# Editing a Minibinder Against Carnitine Dehydrogenase, Residue by Residue

The target is carnitine dehydrogenase from Dongiaceae, possibly a single domain of it.

Target sequence: MRDELPPIESPFLVEGLKVLPAWIDSNGHFNIAYYLHCFDLAFDRVYERFGFEHGMIKTQQASTFAAELHLSFKRELFEGAPLRIATQLIDADPRRCSFVQAMYHADEGYLAATVEWLILYIDMNQRKVAVMPATLQAHLARVLEAHRAIPLPAPVGRGISIPRRPPSGPT

Starting binder, 84 residues: METIPLEIAVLYRDGSRPKLFEATVPVEDLSKVVVEAVAAASDFAEKNGDVRPGAVNVRFESDDDDDDDDYRLDKVRIEFIERE

A model of the two together, with the target as the first chain:
């Protein structure tokens, strides 16, 4: 039965965004805050592909909160540039996940920016970082397996990670 | 309206003294807080004669009552890192 589950999309892709005139700053550049806005829109569009649920505050009294992000700029984008944003799960434990998003110029193919995120699963009644439901953890494990099979956008993994104890091996 | 501190540092690769800035931001809607904080920090850096950064770090810090499970956002830190 498990081998009959649909394959996991790898990475999660969002297309159809473009750099709007209103997002150009007073110096004529794509405003750096709107890079982040576009990344956030893309995460919202792939939210349920992670296994999260947009209405889960009401149905599960749970939410996801950002703990940290690292935004890195590679090449400029200009007004009207079509965007493709790839989202790739990097790591997960029962309470957290970390992922990277890569923003490409959709026609020219160059990497314009990346963002790394650390996301916490929150019990909204208690205001605590909480353990995800077992079904969500299982789904994230499948996503992680699929997303580890493709290369990371360079340069990611610099300083955002989920802390773990090293395995009890050689002491 | 509930607000929390925002701390901004503009960091330079030549070892120059960081430029430091403090403000407050509302706690409502974390996605909006992130975008507004980066926009405010970007405006601040430009007004102080800085060029666009190569990277931006944002940390959303929880109250340190030492329970790792407790979550209450009490500060946002932004670092603007100079382009190489």
């Amino acid at each position: 039965m498990r081998d009959e589950l649909p394959p996991i999309e790898s990475p999660f892709l969002v297309e159809g965004l473009k750099v709007l005139p209103a997002w150009i700053d007073s110096n004529g550049h794509f405003n750096i805050a709107y890079y982040l806005h576009c990344f956030d829109l893309a995460f919202d569009r792939v939210y349920e592909r992670f296994g999260f649920e947009h209405g889960m505050i009401k149905t599960q009294q749970a939410s996801t909160f950002a703990a940290e992000l690292h935004l890195s700029f590679k090449r400029e984008l200009f007004e009207g540039a079509p965007l493709r944003i790839a989202t790739q799960l990097i790591d997960a434990d029962p309470r957290r996940c970390s992922f990277v998003q890569a923003m490409y110029h959709a026609d020219e193919g160059y990497l314009a920016a990346t963002v790394e995120w650390l996301i916490l699963y929150i019990d909204m009644n208690q205001r605590k970082v909480a353990v995800m439901p077992a079904t969500l953890q299982a789904h994230l494990a499948r996503v992680l397996e699929a997303h580890r099979a493709i290369p990371l956008p360079a340069p990611v993994g610099r300083g955002i990670s989920i802390p773990r104890r090293p395995p009890s091996g050689p002491t | 309206m509930e607000t929390i501190p925002l701390e901004i540092a503009v960091l330079y690769r030549d070892g120059s003294r960081p430029k430091l800035f403090e403000a407050t931001v509302p706690v409502e809607d974390l996605s909006k807080v992130v975008v507004e904080a980066v926009a405010a920090a970007s405006d601040f850096a430009e007004k102080n004669g800085d060029v666009r950064p190569g990277a931006v770090n944002v940390r959303f810090e929880s109250d340190d009552d030492d329970d790792d499970d407790d979550y209450r956002l009490d500060k946002v830190r932004i670092e603007f890192i100079e382009r190489e």

Every structure and every outcome described here was computed; none was measured in a laboratory.

## Round 1: D43R

The edit D43R, on the binder's first helix, ranked better than the starting design and became the running best. It swapped a negative side chain for a longer, positive one. Neither D43 nor R43 held a steady contact with the target, so the contacts don't directly explain the gain. Two changes appeared nearby on the same helix: the binder's V35 now packed against the target's Y34, and its E46 formed a hydrogen bond to the target's S26. Whether these produced the better ranking is uncertain.

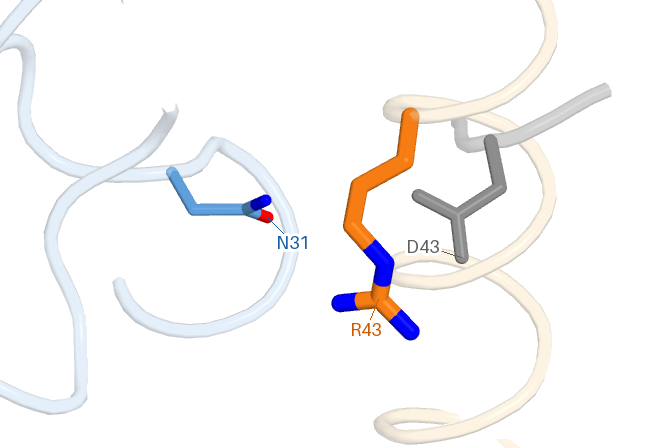
D43R on the binder's first helix, with the old side chain in gray, the new one in orange and the target's N31 in blue. Each close-up shows one of several predicted models, with close polar atoms joined by dashes; some don't hold up in repeat predictions, and the text doesn't count them.

## Round 2: S42D

S42D was predicted to weaken binding, so the running best stayed as it was, with R43 and S42. Position 42 is next to the previous edit on helix 1, where the small serine rested against the target's I32. D42 still touched I32, but the binder's V35 lost its packing on A33 and Y34, and E46 lost its hydrogen bond to S26. A likely reason is that a charged side chain is a poor partner for the nonpolar I32.

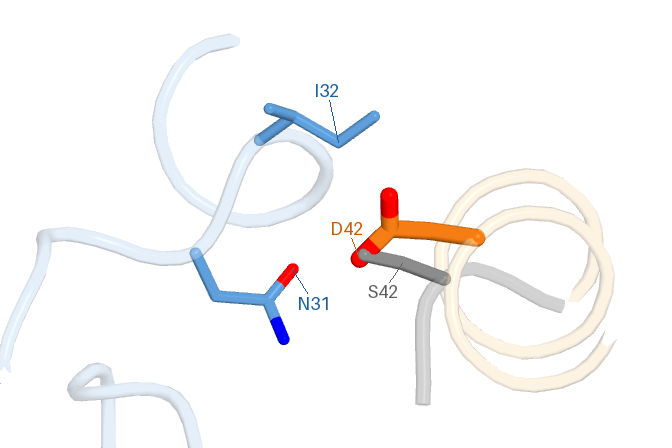
S42D on the binder's first helix, beside the target's N31 and I32.

## Round 3: S31L

With S31L, near the start of helix 1, the modelled interface improved, and the edit joined D43R in the running best. S31 had made only marginal contact with the target's D40. L31 packed against L36, D40 and W117, and elsewhere the binder's D69 came to rest on the target's K128. The gain probably reflects size and polarity: leucine offers L36 and W117 a larger, nonpolar surface than serine can.

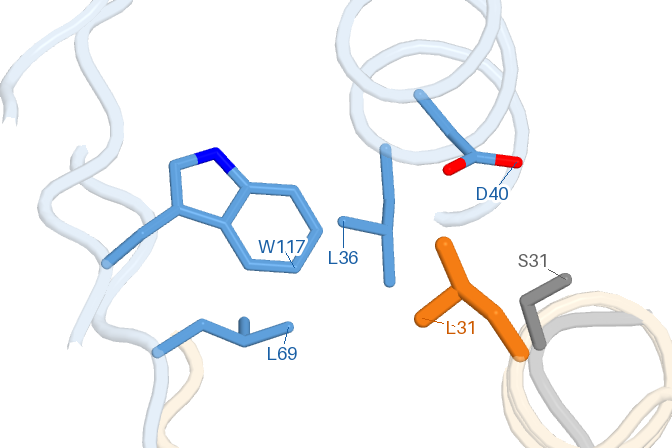
S31L on the binder's first helix, with the target's L36, D40, L69 and W117.

## Round 4: R77L

R77L left the ranking about the same, and the running best was kept. Position 77 lies on the binder's strand 4. Neither the long, positive arginine nor the nonpolar leucine had a steady contact with the target, which fits the lack of a clear effect: a change of charge that meets nothing across the interface has little to act on.

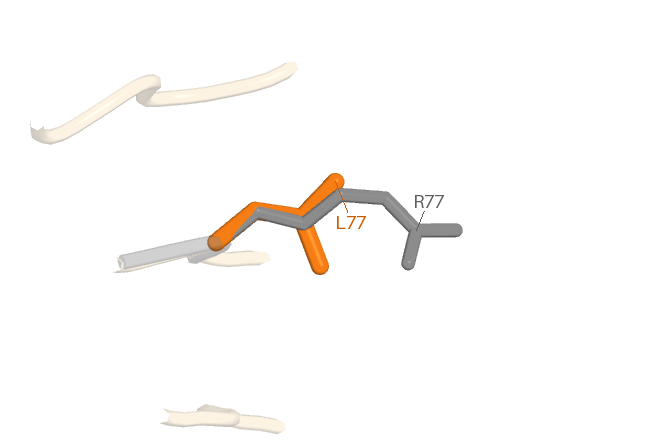
R77L on the binder's strand 4, with no target residue close enough to be drawn.

## Round 5: F60P

F60P ranked far worse and was dropped. F60 sits on strand 3, where its aromatic ring packed on the target's A66 and A67 while its backbone paired with that of A67 through hydrogen bonding. P60 kept only the packing on A67. The damage spread: the binder's D69 and Y71 lost their backbone hydrogen bonds with the target's V129 and R127, and N57 lost its hydrogen bond to the target's E68. New packing by the binder's E46 on D25 and L73 on F65 did not make up for this. Proline is generally a poor fit for the backbone pairing of a strand, which probably accounts for much of the loss.

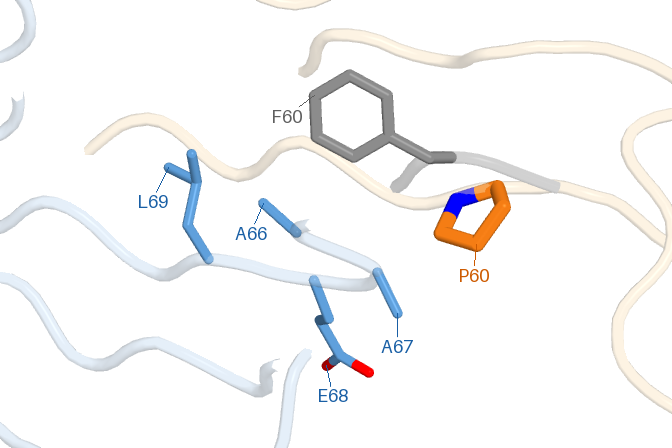
F60P on the binder's strand 3, facing the target's A66, A67, E68 and L69.

## Round 6: V35I

V35I made no clear difference, so V35 remained in the running best. This residue is in the middle of helix 1, where valine packed on the target's A33, Y34, L36 and H37. Isoleucine packed on the same four. The two side chains are both nonpolar and differ little in size, so the similar ranking is unsurprising.

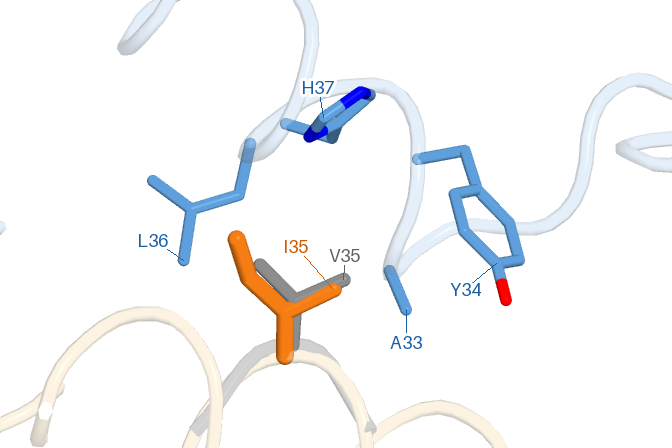
V35I on the binder's first helix, against the target's A33, Y34, L36 and H37.

## Round 7: N57H

N57H ranked level with the running best and was not carried forward. On strand 3, N57 had hydrogen bonds to the target's E68 and H70 and packed on R158. H57 kept the bond to E68 and packed on both E68 and H70, but lost the hydrogen bond to H70 and the contact with R158. The binder's D69 also came away from K128. Both side chains are polar, and the contacts gained may roughly have balanced those lost.

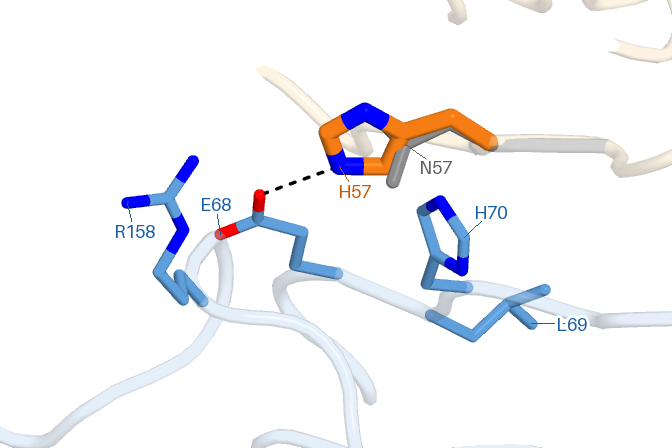
N57H on the binder's strand 3, near the target's E68, L69, H70 and R158.

## Round 8: E46L

E46L was computed to be neither clearly favorable nor unfavorable, and E46 stayed. Toward the end of helix 1, the glutamate made hydrogen bonds to the target's S26 and N27, yet its negative charge sat close to that of D25. L46 gave up both bonds and packed on D25, while the binder's D69 lost its packing on K128. Relief from the like charges may have offset the lost hydrogen bonds.

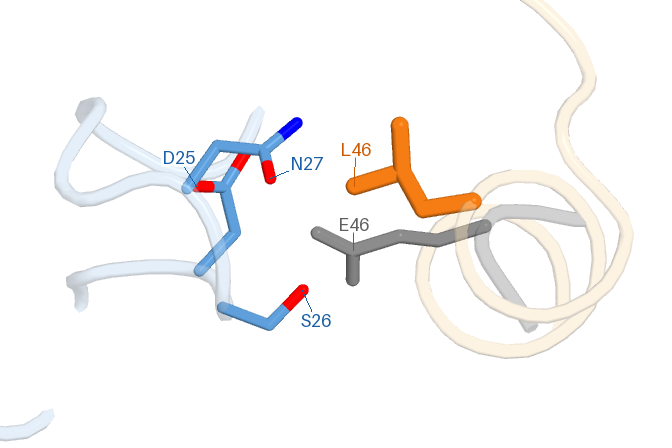
E46L on the binder's first helix, near the target's D25, S26 and N27.

## Round 9: S42G

At a position already tested with aspartate, S42G also ranked worse, and the running best kept its serine. S42 packed on the target's I32; G42 had no steady contact with the target at all. Glycine has no side chain to reach across, so the lost contact is a plausible cause.

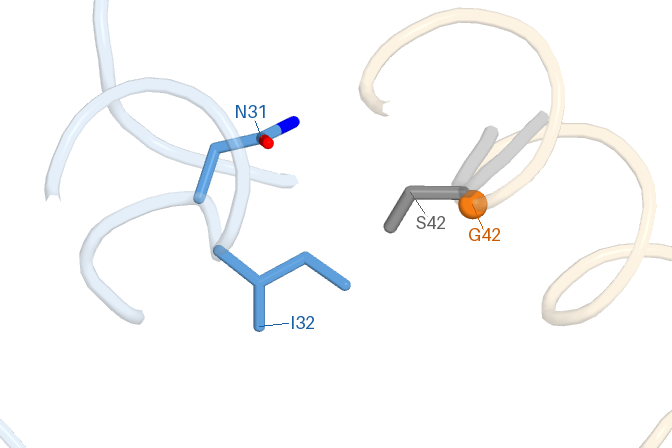
S42G on the binder's first helix, beside the target's N31 and I32.

## Round 10: V56Y

V56Y ranked about the same, leaving V56 in place. On strand 3, the valine packed on the target's L71 and F73, and its backbone paired with L71. Y56 kept all of that, added packing on I32 and L36, and its side chain formed a hydrogen bond to the backbone of I32. Elsewhere, the binder's E46 packed on D25 and A55 on S72, but N57 lost its hydrogen bond to the target's E68. The contacts don't explain why so much added contact brought no clear gain.

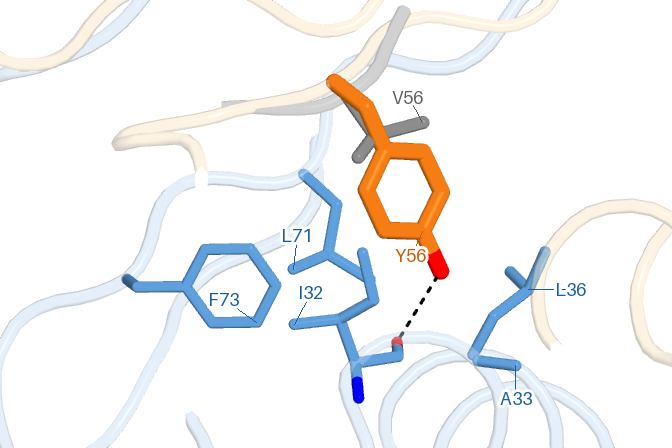
V56Y on the binder's strand 3, among the target's I32, A33, L36, L71 and F73.

## Round 11: V38I

V38I brought no meaningful change in predicted binding, and V38 was retained. One helical turn or so beyond V35, this valine packed on the target's I32 and A33, and isoleucine did the same. As at position 35, one modest nonpolar side chain seems able to stand in for another.

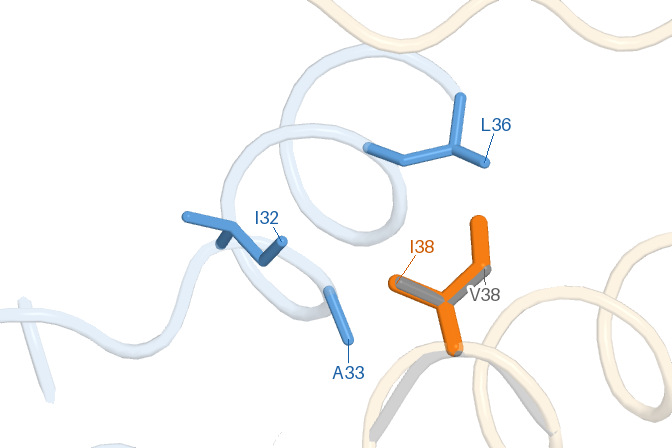
V38I on the binder's first helix, packed near the target's I32, A33 and L36.

## Round 12: D67E

D67E ranked on a par with the running best, which was left unchanged. D67 belongs to the acidic loop between strands 3 and 4 and formed a salt bridge with the target's K128. E67, with the same charge on a longer side chain, had no steady contact. The binder's D70 also pairs with K128, which may be why losing one partner cost so little.

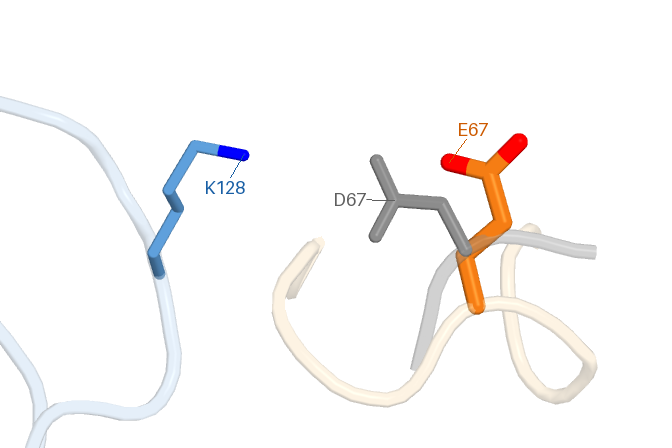
D67E in the binder's acidic loop, near the target's K128.

## Round 13: E79P

E79P was predicted to weaken binding severely, and it was rejected. On strand 4, E79 had formed a salt bridge with the target's R158. P79 could not be placed with confidence in the model, so its contacts can't be read. Proline has no charge to offer R158 and tends to disrupt strands; either could have contributed, and this edit doesn't separate them.

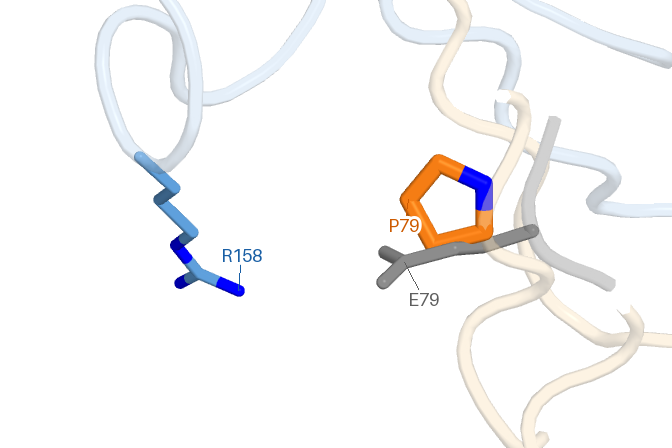
E79P on the binder's strand 4, near the target's R158.

## Round 14: D68E

D68E gave much the same ranking, and D68 was kept. In the acidic loop, D68 had no steady contact with the target. The longer E68 of the binder reached only a marginal contact with the target's R95, while the binder's E46 packed on D25. With the charge unchanged and so little new contact, a flat result is reasonable.

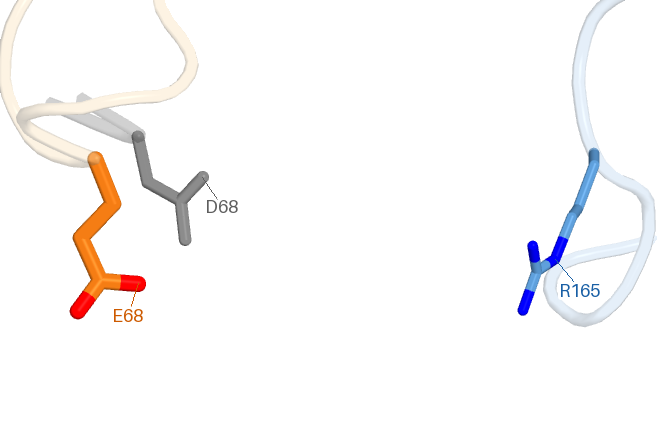
D68E in the binder's acidic loop, with the target's R165.

## Round 15: R52K

R52K neither improved nor harmed the modelled interface appreciably, so R52 stayed. In the loop after helix 1, the arginine formed salt bridges with the target's D25 and E76, and its side chain made a hydrogen bond to the backbone of F30. K52 kept both salt bridges and exchanged the F30 bond for one to H29. The preserved positive charge probably matters more here than the exact side chain.

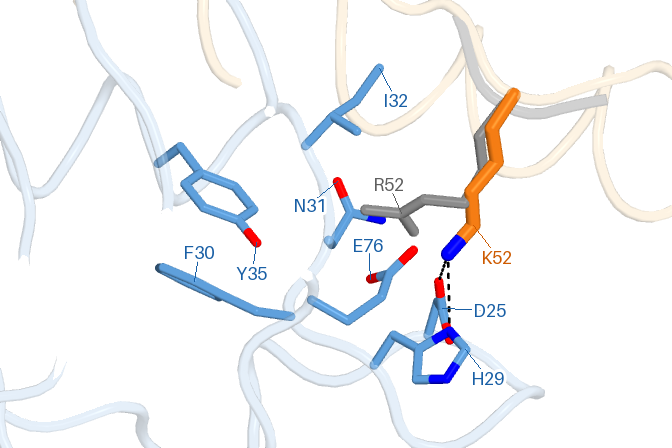
R52K in the binder's loop after helix 1, with the target's D25, H29, F30, N31, I32, Y35 and E76.

## The final design

The overall best design carries two edits, D43R and S31L, and is predicted to bind better than the start.

Final binder: METIPLEIAVLYRDGSRPKLFEATVPVEDLLKVVVEAVAAASRFAEKNGDVRPGAVNVRFESDDDDDDDDYRLDKVRIEFIERE

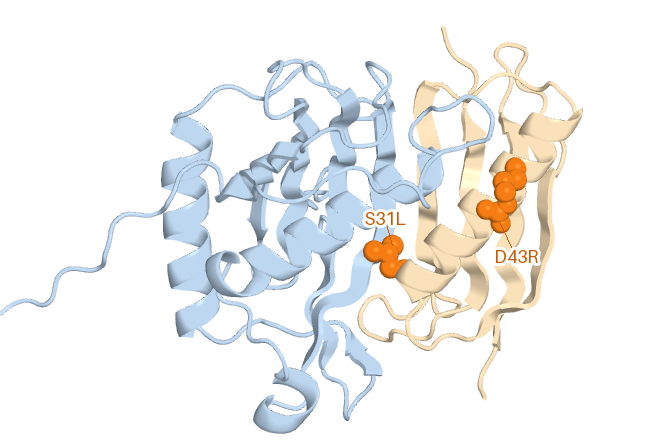
The whole final complex, with the target in pale blue, the binder in pale orange and the side chains changed by D43R and S31L as orange spheres.

## What this target wants from a binder

The predictions favor a helix that sets nonpolar side chains against the target's own helix around I32 to D40. Position 31 favored leucine over serine, while 35 and 38 accepted either valine or isoleucine. Position 42 favored small, polar serine; both a charge and the absence of a side chain ranked worse. Arginine was favored at 43, for reasons the contacts leave open.

Strand 3 pairs its backbone with the target's strand from A67 to F73. Position 60 favored phenylalanine over proline, while 56 and 57 tolerated changes that kept most of their contacts. Position 52 suits a positive side chain facing D25 and E76, and the acidic loop lies near the positive K128 and R95, though no single contact made by D67 proved essential.

What to avoid most is proline in the strands, at 60 and 79. Whether E79's salt bridge matters in itself remains untested. More contact isn't a reliable guide either: V56Y added plenty and ranked no better.